Scientist: The target is a bacterial DUF1820 domain-containing protein: MTGKTLYRVTFLSHGKVYALYARQVESGRLWGFVEVSDLVFDIHDGLVVDPTEERLRDEFAGTRTLHLPMQSVLRVEEVEKKGPSAIRDATTGEAVVTPFPVPARPR

The starting design is a 93-residue minibinder: GPPADRPLDPEEELAYIRQLERNDQEAARLYAELMEAVRTSRARARRIAREMLALTQRNNAMILRINIGNPKGALYGTQRLIRFLRRLLRELS

Structure prediction before any mutation:
């Protein structure tokens, strides 16, 4: 029994296009904003973690509610299952590749 | 024209995303200026709100185009923002 509602939110932020998964998307109390909360990241015990999922979890760690300007939201989709989260450069369309070493914890 | 009902190819979508990114930066500037103007000059606030409304209407057209071919419903923030700006303009008139 999966959650009844899962959203894939695609938005622009600081020259990047993000696609995140969340269980709540509401019109914000603040003028001109959308509130996105209950973010979902695909973290598996004992499995290889997708670097993009890990980066996004870390980037939004401690964020209870993400406040997005309405003009920055490109798409909100109701989906039945989580797919891959994504970060792309808004100019080139290419996936954002981490230029710095990720802390190596091979175990 | 028509056939605006086909999904965009990747290059077409990227072109719209680039324009939306440029417009997003302008919208952020206009938002900040509007918040100051409503406190200091009704006439300036009206001019900024009109400019922001026009920008938002252009963005709405692009966002609708990007979302053609999406088989699930989508929520569009630009339509809500258009309604907010129209309400604000009535209050400032």

How does it sit?

Colleague: All structures and binding effects here are computed, not measured. Binder helix 1 runs from target A90, T91 and T92 past S72 to W31. Helix 2 reaches target L74 and R75, and helix 3 covers target W31 and M70.

Scientist: The first round edits the binder from L to K at position 81, where leucine touches target W31 and M70. What would you anticipate?

Colleague: A large predicted decline, with no reliable placement on the target. Burying a charge against these nonpolar side chains is probably costly.

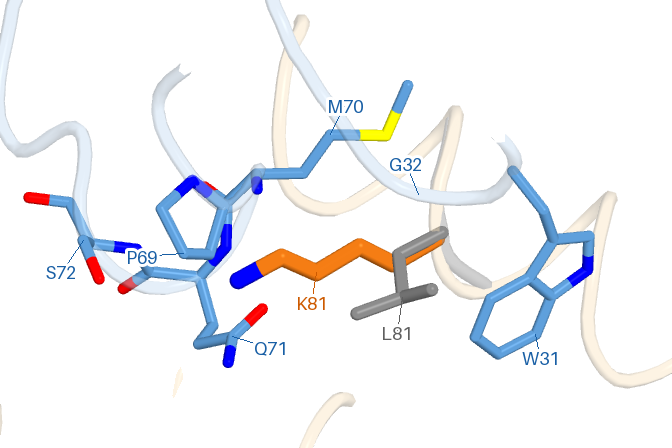
L to K at position 81, overlaid on the earlier pose near target W31 and M70, with the old side chain gray, the new orange and the target blue. The close-ups each come from a single predicted structure, whose polar contacts are dashed; only those that persist from model to model count as bonds in the text.

Scientist: Binder L34 also rests on target W31. Would L to F at position 34 leave binding unaffected?

Colleague: No, predicted binding drops sharply, and the pose becomes uncertain. The rigid ring may not fit where leucine does.

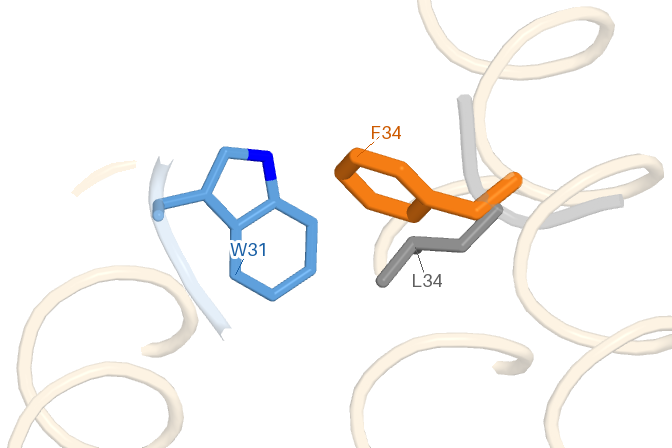
L to F at position 34, beside target W31.

Scientist: What verdict would you give I to W at position 63 with N to I at position 67? The original isoleucine grazes target V73 and L74; the asparagine hydrogen-bonds to target R75 and the L74 backbone.

Colleague: Strongly unfavourable in the prediction, with no convincing complex. Added bulk, lost hydrogen bonds or both could be responsible.

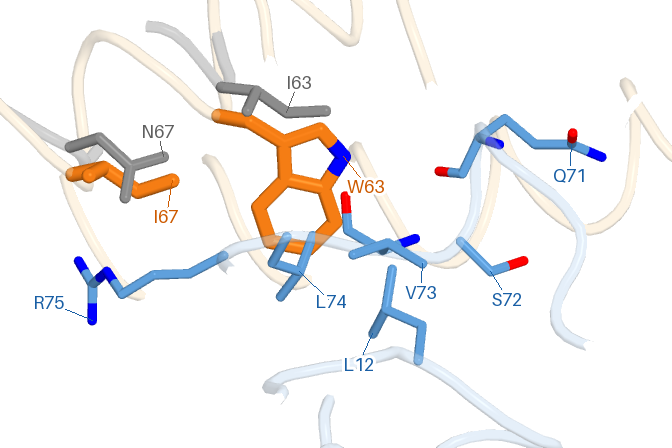
I to W at position 63 and N to I at position 67, overlaid on the earlier pose near target V73, L74 and R75.

Scientist: Binder L20 just brushes target L12 and L74. Would L to F at position 20 be worth keeping?

Colleague: No, modelled binding falls steeply, and no dependable pose emerges. Light contact apparently need not mean spare room.

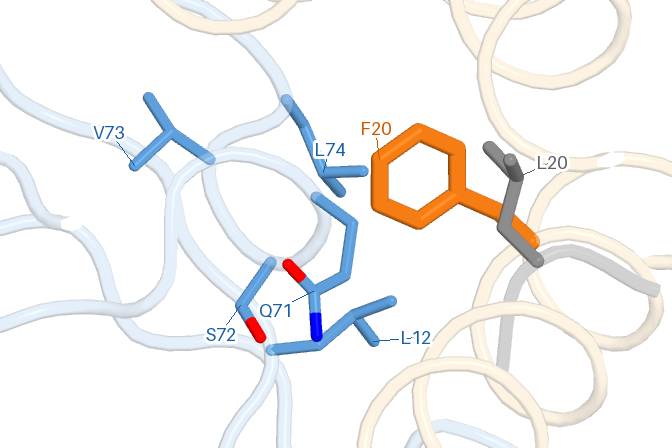
L to F at position 20, overlaid on the earlier pose near target L12 and L74.

Scientist: Does L to V at position 75 with F to W at position 84 enhance affinity? The loop leucine has no lasting target contact; the phenylalanine lies against target W31.

Colleague: No, predicted affinity is comparable, so the start remains the incumbent. Valine stays unengaged, tryptophan only skims target L30, and binder L34 loses target W31. The larger ring seems to add no useful packing.

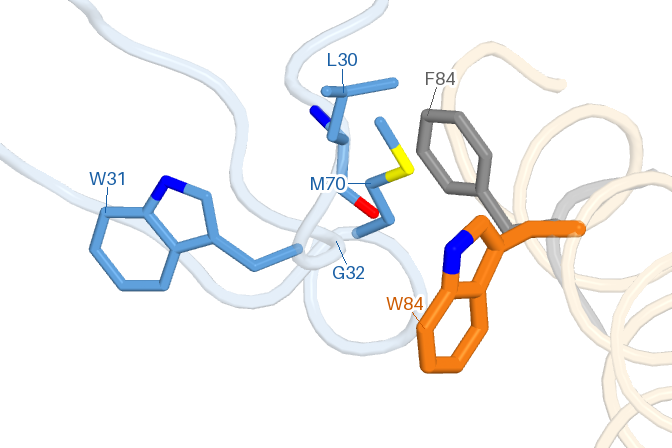
F to W at position 84, near target L30 and W31.

Scientist: Binder R80 hydrogen-bonds to target S27 and touches target M70. What would you expect from R to K at position 80?

Colleague: A large predicted improvement, making this the incumbent. Lysine keeps both contacts, and binder E13 gains a salt bridge to target R88. The unchanged local contacts don't explain so large a gain.

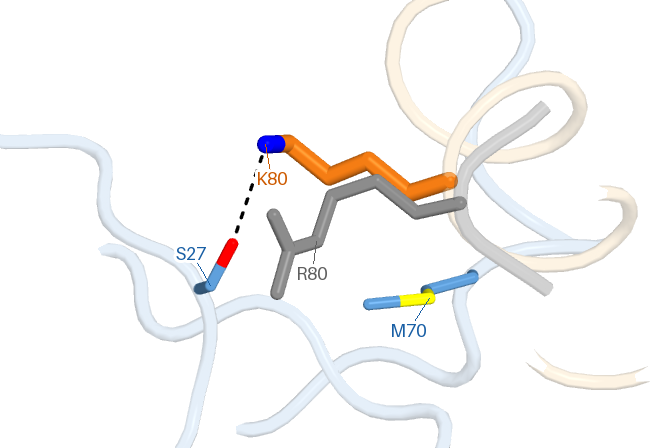
R to K at position 80, beside target S27 and M70.

Scientist: Binder E21 touches target G15 and A90, hydrogen-bonding to the glycine's backbone. Would E to V at position 21 leave binding unchanged?

Colleague: No, computed binding drops. Valine meets target L12 instead, and binder E13 loses its salt bridge. Losing these polar links probably outweighs the new packing.

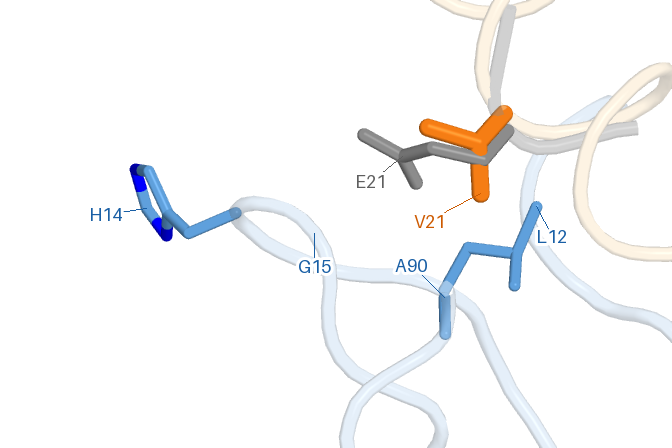
E to V at position 21, near target L12, G15 and A90.

Scientist: How would you judge P to T at position 71 with F to Q at position 84? The loop proline has no regular target partner; the phenylalanine now touches target W31, G32 and M70.

Colleague: Favourable; predicted binding rises, and both edits carry forward. Threonine remains unengaged. Glutamine retains target W31 and M70 and hydrogen-bonds to the G32 backbone, while binder L88 reaches target W31. The amide's bond plausibly helps, though neither edit is isolated.

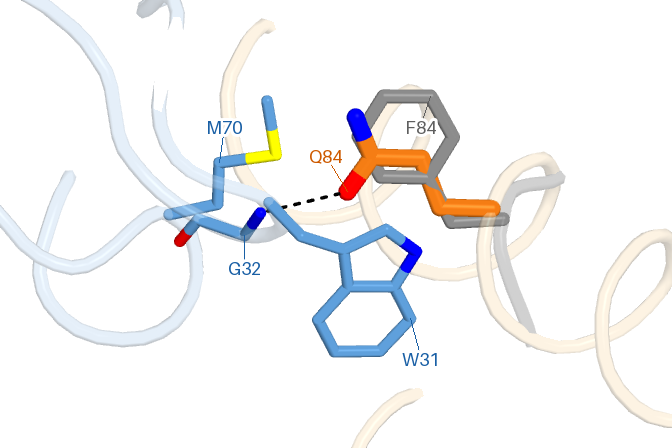
F to Q at position 84, beside target W31, G32 and M70.

Scientist: In this incumbent, L81 touches target W31, M70 and Q71. Would L to K at position 81 be worth adopting here?

Colleague: No, predicted binding again declines heavily, without a trustworthy pose. Both backgrounds suggest this site needs a nonpolar side chain.

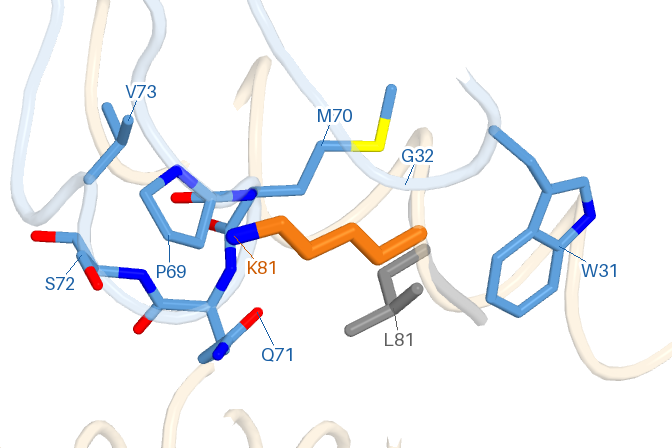
L to K at position 81, overlaid on the earlier pose near target W31, M70 and Q71.

Scientist: Binder L75 still lacks a consistent target contact. Does L to G at position 75 enhance affinity?

Colleague: Yes, predicted affinity improves, giving a new incumbent. Binder G75 and G77 form backbone-to-backbone hydrogen bonds with target L74 and V73, respectively. The backbones of binder N70 and K72 bond to target R75, although binder N67 stops packing there. Glycine may permit a loop shape that leucine and valine disfavour, aligning it with the target's strand.

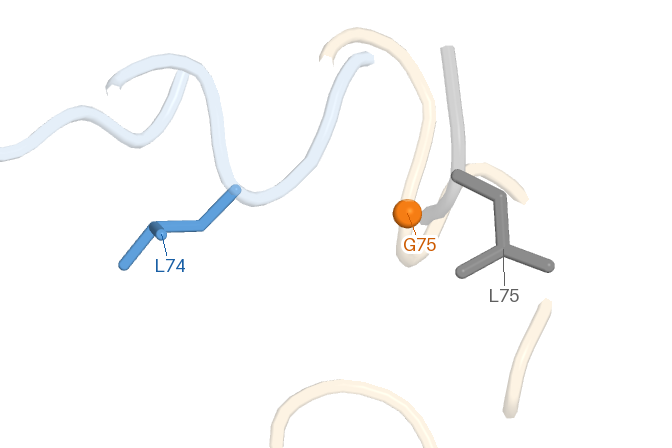
L to G at position 75, beside target L74.

Scientist: What would you anticipate from A to E at position 74 with Q to Y at position 84? The alanine grazes target L74 and R75; the glutamine touches target W31 and M70 and bonds to G32.

Colleague: A predicted decline. Glutamate finds no stable partner, and tyrosine touches the same three residues without the hydrogen bond. Binder N70 and K72 lose their backbone bonds to target R75, though binder E21 and N67 regain bonds. Either the disturbed loop or the missing amide could matter.

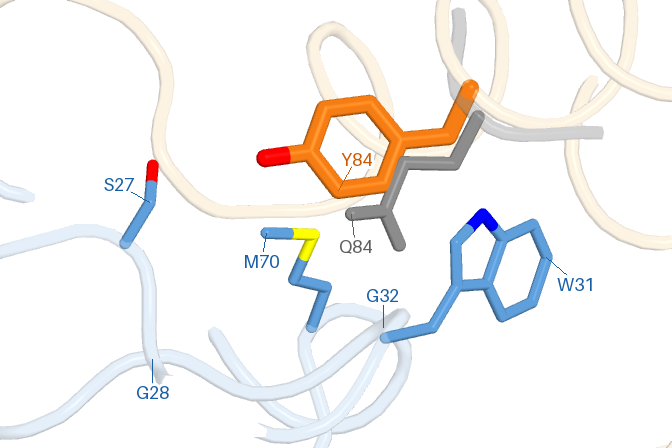
Q to Y at position 84, near target W31, G32 and M70.

Scientist: Binder M35 and L85 both lean on target W31. Would M to I at position 35 with L to W at position 85 leave binding unaffected?

Colleague: No, modelled binding drops greatly. Tryptophan keeps target W31, but isoleucine loses it, and helix 1 sheds contacts with target L12, Q71 and A90 while gaining others. That helix may shift, but neither edit alone can be blamed.

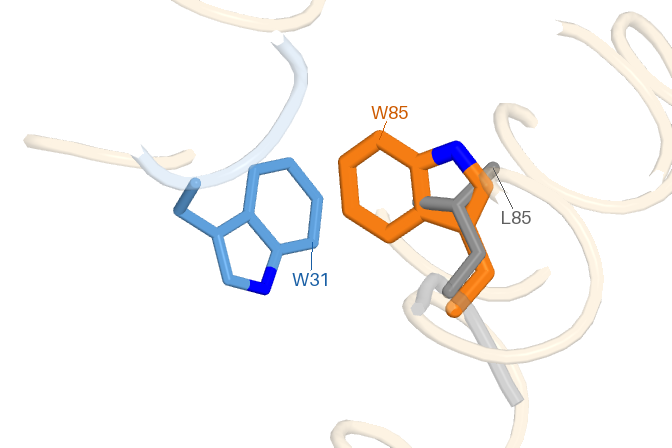
L to W at position 85, beside target W31.

Scientist: Binder K72 bonds through its backbone to target R75. What is your verdict on K to Y at position 72?

Colleague: Neutral; predicted binding is flat, so lysine stays. Tyrosine keeps that bond, touches target E77 and bonds to the target's E78 backbone, while binder K80 loses packing on target S27. The backbone may matter most here.

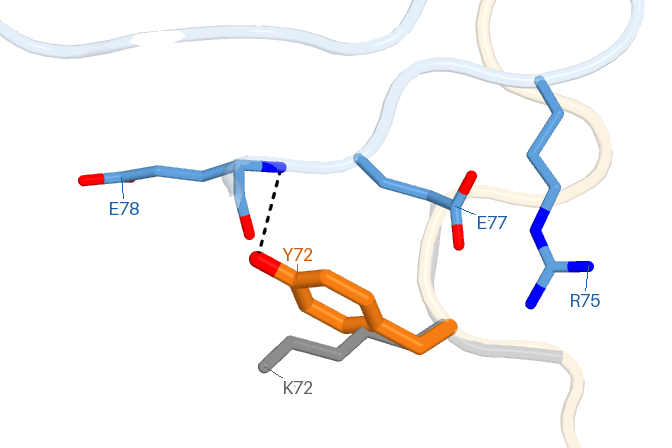
K to Y at position 72, near target R75, E77 and E78.

Scientist: Binder I17 sits against target A90. Would I to W at position 17 be worth keeping?

Colleague: Not especially; computed binding barely changes. Tryptophan reaches target V17, L74 and R88, and binder Y76 meets target R75, but binder E21 loses target A90. Gains and losses may cancel.

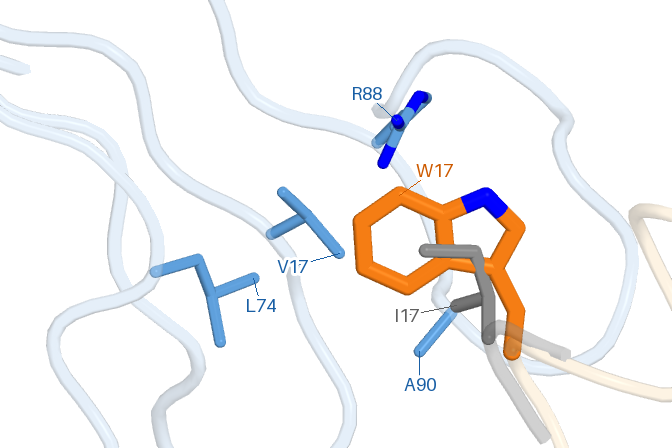
I to W at position 17, among target V17, L74, R88 and A90.

Scientist: Does I to Y at position 17, replacing that same neighbour of target A90, enhance affinity over the incumbent?

Colleague: No, predicted affinity is comparable. Tyrosine touches target V17 and R88 and hydrogen-bonds to the latter. This position seems to tolerate several bulky side chains.

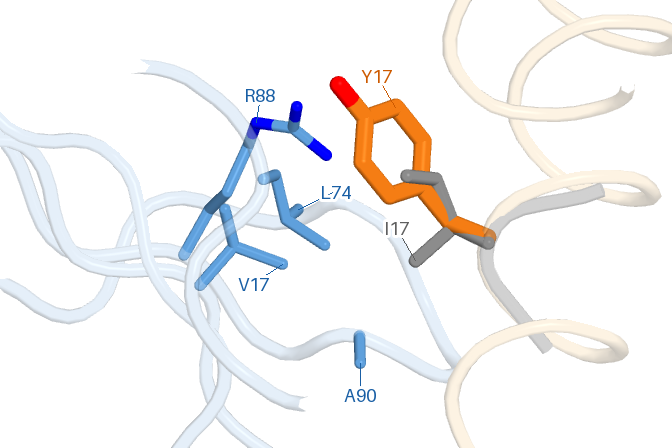
I to Y at position 17, near target V17, R88 and A90.

Scientist: What would you expect from L to V at position 85, where leucine contacts target W31?

Colleague: Essentially no predicted change, so the incumbent stands. Valine still reaches target W31, while binder L14 loses target T91. A smaller nonpolar side chain apparently suffices.

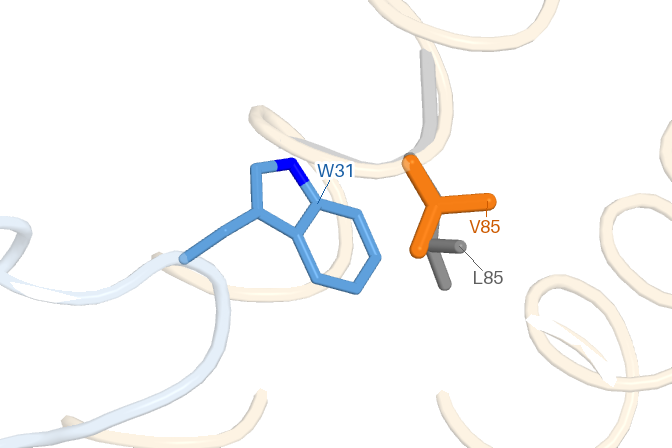
L to V at position 85, beside target W31.

Scientist: Which design is best overall?

Colleague: The one carrying P to T at position 71, L to G at position 75, R to K at position 80 and F to Q at position 84. It has a confidently modelled interface and is predicted to bind far better than the start: GPPADRPLDPEEELAYIRQLERNDQEAARLYAELMEAVRTSRARARRIAREMLALTQRNNAMILRINIGNTKGAGYGTQKLIRQLRRLLRELS

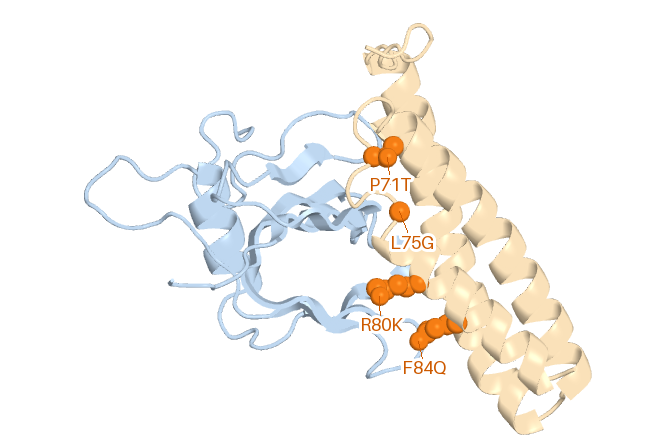
The final complex, with the target pale blue, the binder pale orange and side chains differing from the start as orange spheres.

Scientist: What does this target want from a binder?

Colleague: The predictions favour a largely nonpolar cradle for target W31, built from binder Y31, L34, M35, L81, L85 and L88. Beside it, they favour binder K80 bonding to target S27 and, less certainly, binder Q84 bonding to target G32. They also favour glycine at binder position 75, with the surrounding backbone pairing along target V73 to V76, and glutamate over valine at 21.

Binder positions 17 and 72 accept aromatic rings without predicted benefit. The predictions argue against lysine at 81, phenylalanine at 20 or 34, and the paired edits tried at 63 and 67, 35 and 85, and 74 and 84.